# Replacements in an antibody Fv against a Corynebacterium CI repressor domain protein

The starting design is an antibody Fv modelled against helices and adjoining loops of a Corynebacterium protein that contains a bacteriophage CI repressor N-terminal domain. All structures and binding outcomes here come from computation, not experiment.

Target sequence: MAFPLAPRDAFPDWPDIDPTGLPEAYARAWTLRDNLTRTIERFIANGWASSQSDFANRCGVSHSALSTWLSGSKWPATWLVQRVEYATQAPLWPRQVAAKTDRRPLGGDYDFPPLEHERG

Starting design: VH: QVQLVQSGAEVKKPGASVKVSCKASGYTFTDYDIHWVRQAPGQGLEWMGYILPDQGDTKYAQNFQDRVTMTRDTSISTAYMELSRLRSDDTAVYYCARDIDDDEITGMEYWGQGTTVTVSS VL: DIVMSQSPSSLSASVGDRVTITCKSSQSLYMYVGGRNFLAWYQQKPGKSPKLLIYWASTRASGVPDRFSGSGSGTDFTLTISSLQPEDFATYYCQQNDDTSTFGQGTKLEIK

The two are predicted to dock like this:
Amino acid sequence: MAFPLAPRDAFPDWPDIDPTGLPEAYARAWTLRDNLTRTIERFIANGWASSQSDFANRCGVSHSALSTWLSGSKWPATWLVQRVEYATQAPLWPRQVAAKTDRRPLGGDYDFPPLEHERG
Amino acid sequence: QVQLVQSGAEVKKPGASVKVSCKASGYTFTDYDIHWVRQAPGQGLEWMGYILPDQGDTKYAQNFQDRVTMTRDTSISTAYMELSRLRSDDTAVYYCARDIDDDEITGMEYWGQGTTVTVSS
Amino acid sequence: DIVMSQSPSSLSASVGDRVTITCKSSQSLYMYVGGRNFLAWYQQKPGKSPKLLIYWASTRASGVPDRFSGSGSGTDFTLTISSLQPEDFATYYCQQNDDTSTFGQGTKLEIK
Repeated sequence: MAFPLAPRDAFPDWPDIDPTGLPEAYARAWTLRDNLTRTIERFIANGWASSQSDFANRCGVSHSALSTWLSGSKWPATWLVQRVEYATQAPLWPRQVAAKTDRRPLGGDYDFPPLEHERG
Repeated sequence: QVQLVQSGAEVKKPGASVKVSCKASGYTFTDYDIHWVRQAPGQGLEWMGYILPDQGDTKYAQNFQDRVTMTRDTSISTAYMELSRLRSDDTAVYYCARDIDDDEITGMEYWGQGTTVTVSS
Repeated sequence: DIVMSQSPSSLSASVGDRVTITCKSSQSLYMYVGGRNFLAWYQQKPGKSPKLLIYWASTRASGVPDRFSGSGSGTDFTLTISSLQPEDFATYYCQQNDDTSTFGQGTKLEIK
């Protein structure tokens, strides 16, 4: 079994879910997608692109790549995210590291931070 | 092995509709655009549009906008192109095609075998 | 609407000849993101599906012989066959990919 599952495979209602309480990787992916959606909407509204399909074209990414990213059917490649950031000059990657919670100590001390995330 | 296998030849009368199927295999159907391209006898290639199988989004060439419908069934990895109000000049071979890459805009490397549609009275 | 114009419409040549086919677009196909020209070349033989030869103006598709090369940028593009073989007699099309797509009208390459 390949891990991690694509967002929609792991959470069938993706992206129409509450990201609060999701495993860290999925919560960050949700925010990344939300930033993308807002960027697309803004760049269509300001005339930079005429549609979502034109937005993909002007970023040099395939229409299906943008579609599967927005739907959560596929994890976007990191270079794809960076290409869209470069094309638009708009930030997509979440810029703050999520705060850890100290709720699940292991049976011994670590030199590393406590594990607060769901194993996936 | 990526394959696109199309439905068989059709003979139609003017005013009817035709629906051509394109069954994909050998790859993740929802990751790639499916394009439709036609070629009338003795003529060049004419792009008709694409469908994004993941969500069903479509884009059509302007001259087909009011007559073409592209759909898909992801459960059987099959794309469809339906052309309505057929005229004799719609007689052509109809192809489905897929791009090389799922992330970049490249070129159509994988083509169906073509479906001959003949419109005659 | 981007118009793609190929030249010549037909061409006669002999085995071993160097052949060039040109394609002009009504708008630039250069995309500064990725540094690519979204232009492809296809070969088609009678009764067969088209075969992709070149994408991104100059990148050969898998399995395409190195006698086929593409060049050009912006609006002017060239397909070159450096030493024509008997199997190269076919019709050649250029294609642009903006938000939509357009093919050139084709160039028929015939044996002299």

Numbering runs sequentially along each chain and follows no antibody scheme. Heavy-chain CDR-H1 and CDR-H2 meet the target from H63 to S73, while the acidic CDR-H3 pairs with target K74 and R83. Light-chain CDR-L1 lies against target R58 to G60, R83, Y86 and A87, and CDR-L3 reaches target S53 and D54. Each design is built on and compared with the baseline, the best design so far.

## Heavy-chain Q55N

With heavy-chain Q55N, the binder is predicted to bind far less tightly. The CDR-H2 glutamine rests against target S71, and asparagine keeps its amide on a side chain one carbon shorter. The variant has no reliable pose, so contacts cannot explain why so small a change costs so much here. The starting design remains the baseline.

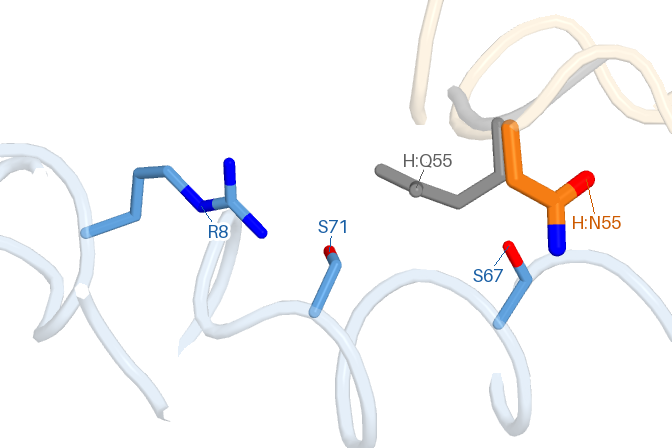
Heavy-chain Q55N overlaid on the baseline pose, with the old side chain gray, the new one orange and target R8, S67 and S71 blue. Each close-up shows one of several predicted models, with close polar atoms joined by dashes; the text counts only contacts that most of the models share.

## Heavy-chain T30L + E104V

This design models heavy-chain T30L + E104V, and the pair appears to impair binding severely. T30 only grazes target T68, whereas E104 in CDR-H3 lies against target W79 and forms a salt bridge with target R83. Valine cannot keep that charge pair, a plausible cause, but the variant's placement is uncertain and neither replacement is tested alone. Both are dropped.

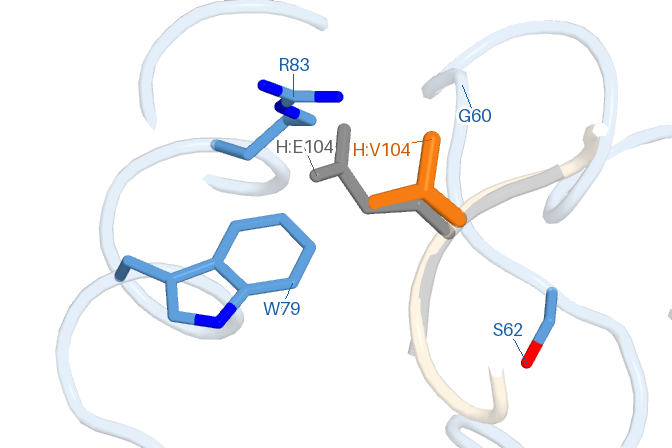
Heavy-chain E104V with target G60, S62, W79 and R83.

## Heavy-chain D57S + light-chain D99R

The design with heavy-chain D57S + light-chain D99R is predicted to be far looser than the baseline. Heavy-chain D57 in CDR-H2 hardly reaches target Q52. Light-chain D99 in CDR-L3 hydrogen-bonds to target S53 and sits against the like-charged target D54. Arginine could in principle relieve that repulsion, yet no dependable pose emerges. Its bulk may fit poorly, although the two effects cannot be separated.

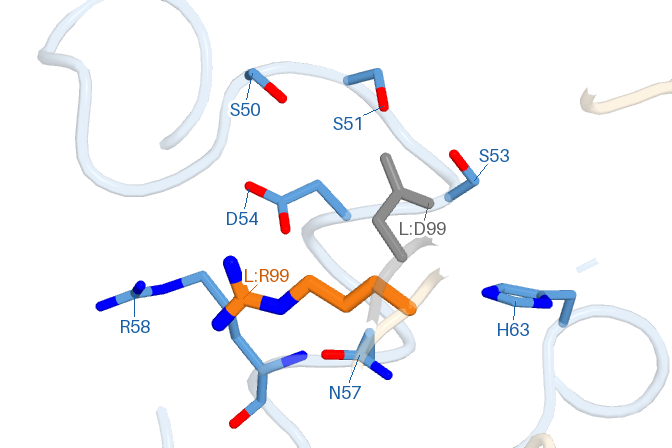
Light-chain D99R overlaid on the baseline pose, near target S53, D54, N57 and R58.

## Heavy-chain D54H + light-chain D98G

Two replacements are made, heavy-chain D54H + light-chain D98G, and the computed outcome is a steep decline in binding. Heavy-chain D54 in CDR-H2 hydrogen-bonds to target S67, S71 and S73, while light-chain D98 only brushes target N57. A carboxylate suits this cluster of hydroxyls, and a larger, mostly neutral histidine probably cannot reproduce the arrangement. That remains an inference, as the variant cannot be placed with confidence.

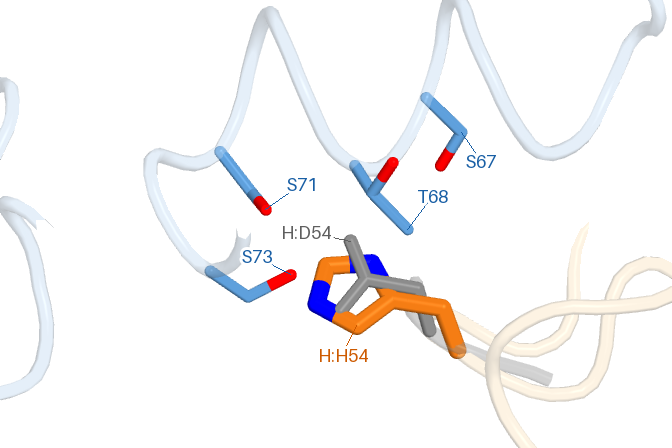
Heavy-chain D54H with target S67, T68, S71 and S73.

## Light-chain D99H

Were the binder to take on light-chain D99H, the expected result would be a large loss of binding. This single replacement shows that the position matters, despite the like charge nearby. With no trustworthy pose, the cause is unclear, but the ring may not fit where aspartate bonds to target S53. The baseline is unchanged.

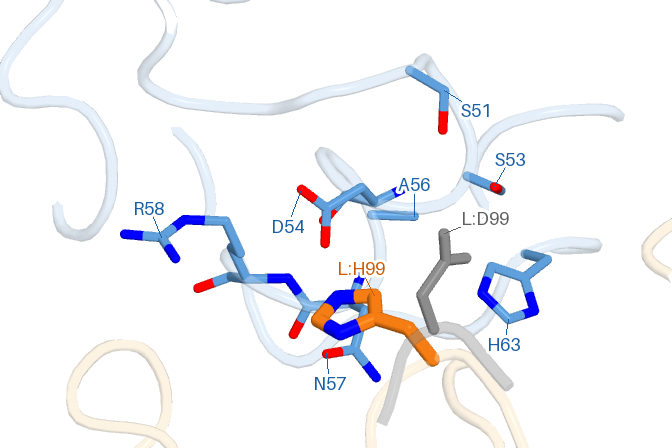
Light-chain D99H overlaid on the baseline pose, near target S53, D54, N57 and H63.

## Light-chain D98G

With light-chain D98G alone, the binder is predicted to bind more tightly. The CDR-L3 aspartate has only marginal contact with target N57, and glycine is just as marginal against target N57 and H63. Elsewhere, heavy-chain K59 gains a hydrogen bond to target S53, and heavy-chain I105 loses its packing against target N57. The benefit is probably indirect, through removal of a charge or a freer loop backbone. The result also points to heavy-chain D54H as the harmful member of the earlier pair. D98G enters the baseline.

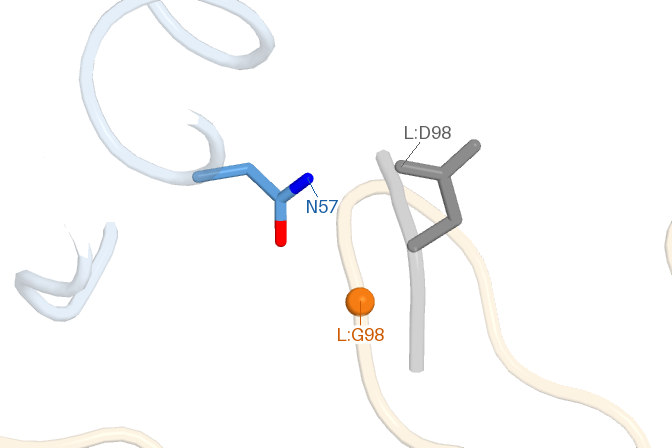
Light-chain D98G with target N57.

## Heavy-chain Q55N on the light-chain D98G baseline

Heavy-chain Q55N is modelled again, and on this baseline it appears to enhance binding. The glutamine's packing against target S71 gives way to a hydrogen bond from asparagine to target S67, so the shorter amide seems well placed for this serine-rich patch. The two Q55N designs differ only at light-chain position 98, and the contacts do not reveal how the sites are coupled. A replacement's predicted effect can evidently reverse with its background. Q55N is carried forward.

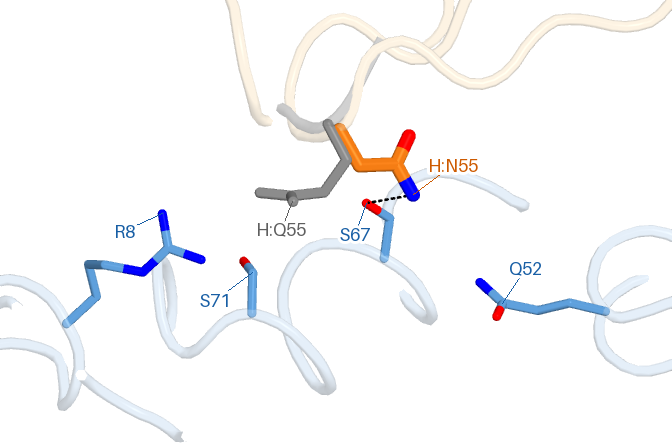
Heavy-chain Q55N with target R8, Q52, S67 and S71.

## Heavy-chain Y50S

Heavy-chain Y50S gives a binder computed to be far looser than the baseline. The CDR-H2 tyrosine both packs against and hydrogen-bonds to target H63, whereas serine makes no lasting contact. Heavy-chain D31, L52 and D57 pick up contacts with target H63 or S64, but heavy-chain D33 loses hydrogen bonds to both. A hydroxyl alone seems insufficient without the ring that gives it reach and supports the histidine.

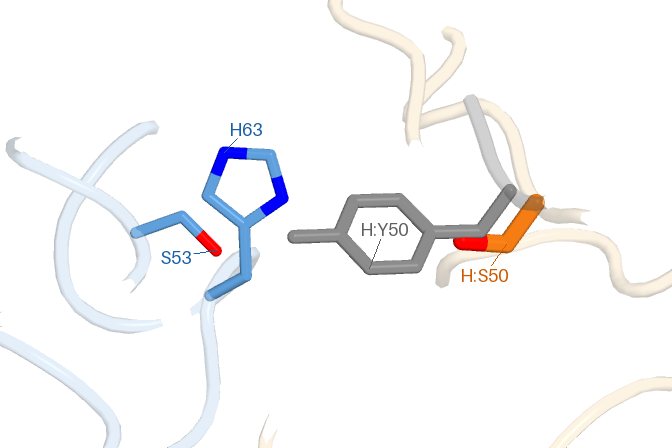
Heavy-chain Y50S with target S53 and H63.

## Light-chain V33I

Light-chain V33I is introduced, and predicted binding is essentially unchanged. At this CDR-L1 position, valine and isoleucine both lie against target C59, R83, Y86 and A87, so the extra carbon finds no new partner. Light-chain D99 gains a backbone hydrogen bond to target N57 without evident benefit. The baseline keeps valine.

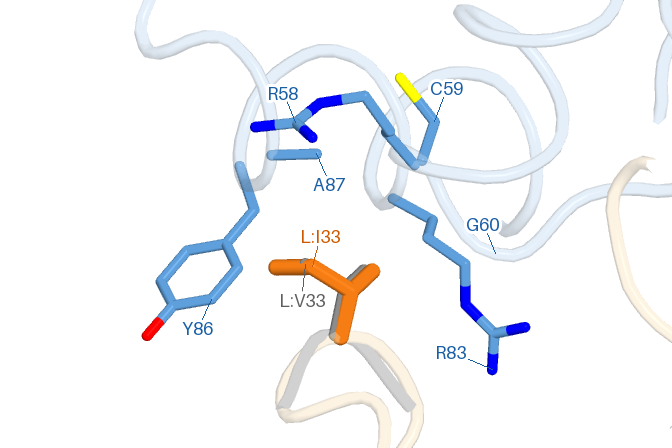
Light-chain V33I with target C59, R83, Y86 and A87.

## Heavy-chain I105D + light-chain G98I

Adopting heavy-chain I105D + light-chain G98I would bring a large predicted loss of binding. I105 in CDR-H3 covers target G60 and V61, while aspartate merely skims target N57 and S62. The new light-chain isoleucine scarcely meets target N57, and the bond from heavy-chain K59 to target S53 is among the contacts lost. A charge at a nonpolar patch and added bulk in CDR-L3 may both contribute. Neither is kept.

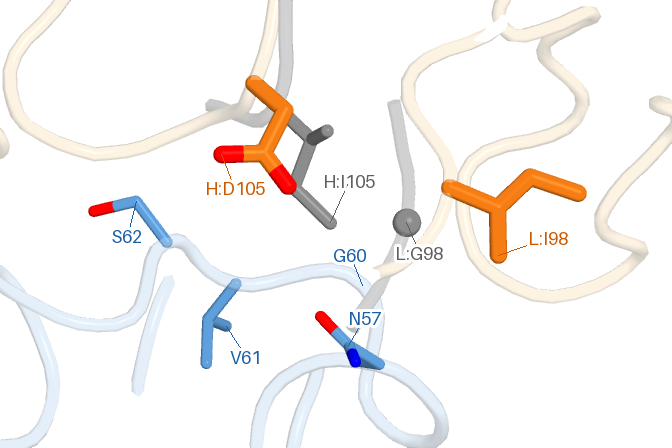
Heavy-chain I105D + light-chain G98I with target N57, G60, V61 and S62.

## Heavy-chain I105Y + light-chain D99Q

With heavy-chain I105Y + light-chain D99Q, the binder is expected to bind far less tightly. Tyrosine leaves target G60 and V61 to lie against target S62 and bond to the backbone of target H63. Glutamine keeps the bond to target S53 and sheds both packing and repulsion with target D54. Although some contacts form elsewhere, heavy-chain D33 loses its hydrogen bonds to target S64. That disruption may outweigh the gains, but it cannot be assigned to either replacement.

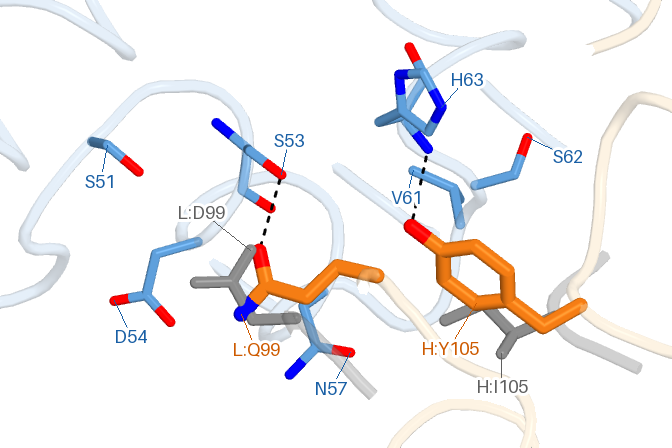
Heavy-chain I105Y + light-chain D99Q with target S53, D54, N57, V61, S62 and H63.

## Heavy-chain D33L + L52Y

Modelled here is heavy-chain D33L + L52Y, which appears to impair binding greatly. D33 in CDR-H1 hydrogen-bonds to target H63 and S64, and L52 in CDR-H2 rests on that same histidine. A leucine side chain cannot form such bonds, and tyrosine may crowd the site. The variant has no well-defined pose that could distinguish these explanations.

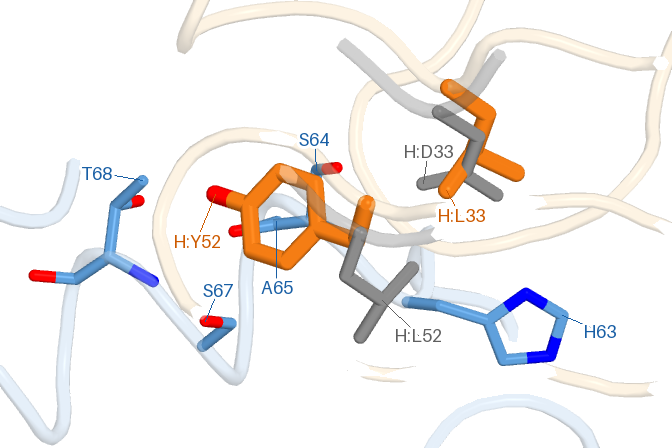
Heavy-chain D33L + L52Y overlaid on the baseline pose, near target H63, S64, A65, S67 and T68.

## Heavy-chain Y50H + light-chain G34E

The design with heavy-chain Y50H + light-chain G34E is predicted to be much looser than the baseline. Histidine retains a ring but lacks the reach of the tyrosine that holds target H63. Light-chain G34 in CDR-L1 lies at the edge of target R83, where glutamate might form a charge pair, but no reliable pose supports this. The Y50S result makes loss of tyrosine a reasonable suspect, without clearing G34E.

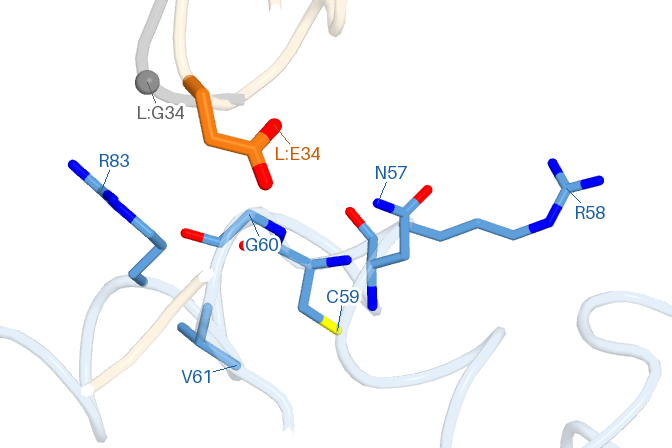
Light-chain G34E overlaid on the baseline pose, near target R58, C59, G60 and R83.

## Heavy-chain D102Y

One replacement is made, heavy-chain D102Y, and computed binding declines sharply. In the baseline, D102 and D103 of CDR-H3 both form salt bridges with target K74. Tyrosine packs against target A65 and K74 and adds backbone hydrogen bonds, but both original bridges disappear, as does the bond from heavy-chain D33 to the backbone of target S64. Heavy-chain D31 pairs with the lysine instead, apparently an inadequate substitute.

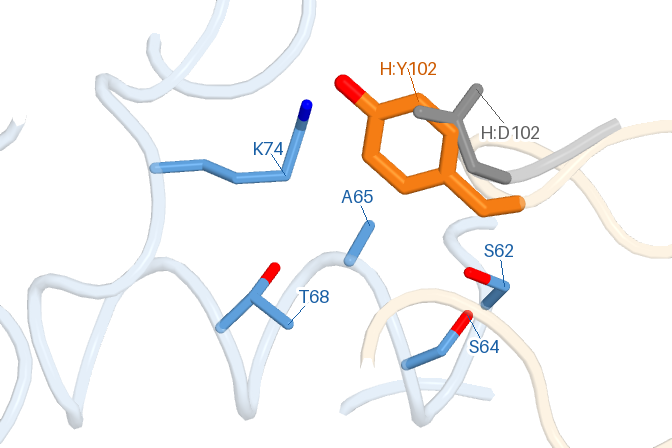
Heavy-chain D102Y with target S62, S64, A65, T68 and K74.

## Light-chain G34T + F38N

Were the binder to take on light-chain G34T + F38N, the predicted result would be improved binding. Threonine packs against target R83, which glycine hardly reaches. F38, also in CDR-L1, touches target G60 in the starting design but has no stable contact in this baseline, and neither does asparagine. Light-chain D99 gains hydrogen bonds to target H63 and, through its backbone, to target N57. New packing and a small loop adjustment could each help, and neither replacement is isolated. Both enter the baseline.

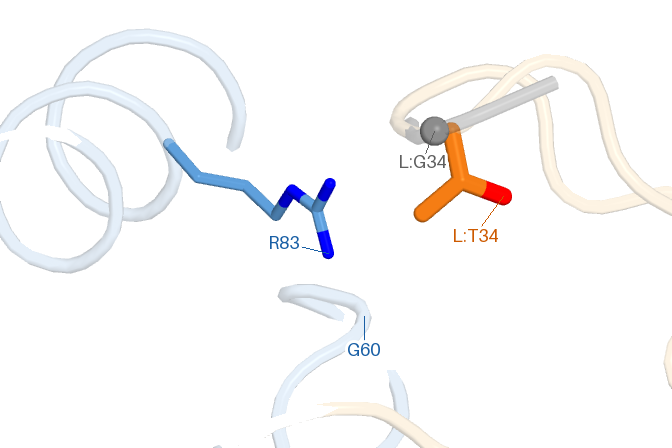
Light-chain G34T with target G60 and R83.

## Heavy-chain D102W + light-chain V33W

With heavy-chain D102W + light-chain V33W, the binder is predicted to bind far less tightly. The light-chain tryptophan gains contact with target R58, C59 and Y86 but leaves target R83. The heavy-chain tryptophan lies against target A65 and K74, and both CDR-H3 salt bridges to that lysine vanish again. New bridges from heavy-chain D31 to target K74 and heavy-chain D54 to target R8 do not appear to compensate. The resemblance to D102Y implicates D102W, though V33W may contribute. Neither is kept.

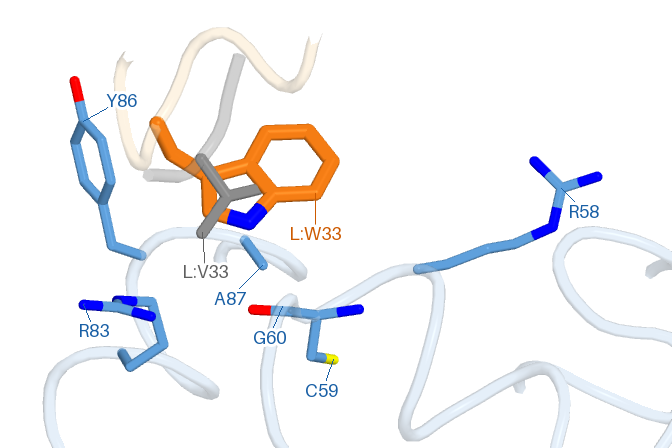
Light-chain V33W with target R58, C59, R83, Y86 and A87.

## Heavy-chain Q55N + light-chain G34T + F38N + D98G

The best design overall carries heavy-chain Q55N and light-chain G34T + F38N + D98G. It is predicted to bind far better than the starting design, and its interface is modelled with confidence.

Final design: VH: QVQLVQSGAEVKKPGASVKVSCKASGYTFTDYDIHWVRQAPGQGLEWMGYILPDNGDTKYAQNFQDRVTMTRDTSISTAYMELSRLRSDDTAVYYCARDIDDDEITGMEYWGQGTTVTVSS VL: DIVMSQSPSSLSASVGDRVTITCKSSQSLYMYVTGRNNLAWYQQKPGKSPKLLIYWASTRASGVPDRFSGSGSGTDFTLTISSLQPEDFATYYCQQNGDTSTFGQGTKLEIK

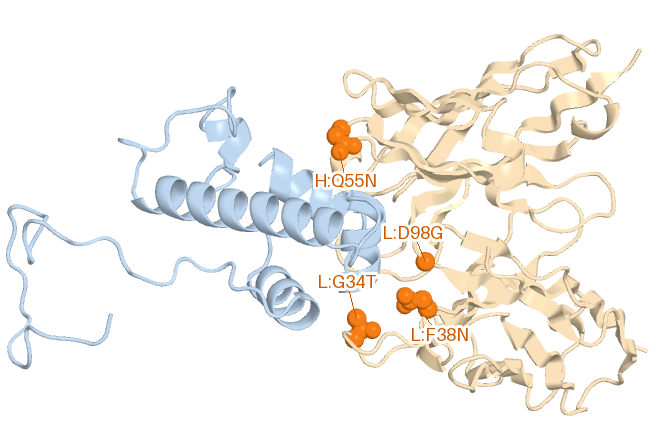
The final complex, with the target pale blue, the binder pale orange and the side chains that differ from the start as orange spheres.

The predictions favor a closely fitted polar core on the heavy chain. D33, Y50 and L52 supply a carboxylate, a phenol and a nonpolar side chain around target H63 and S64. Heavy-chain D54 and N55 offer short hydrogen-bonding groups to the target's serine patch, with N55 favored only alongside light-chain G98. In CDR-H3, acidic D102, D103 and E104 match target K74 and R83, and aliphatic I105 covers target G60 and V61, although the evidence for heavy-chain positions 33, 52, 104 and 105 comes from paired replacements, and D103 is never varied.

On the light chain, the predictions favor valine or isoleucine at 33, threonine at 34 together with asparagine at 38, glycine at 98 and aspartate at 99. They disfavor shortening heavy-chain Y50, putting aromatic rings in place of the interface aspartates, and gaining new contacts at the expense of the existing bonds to target H63, S64 and K74.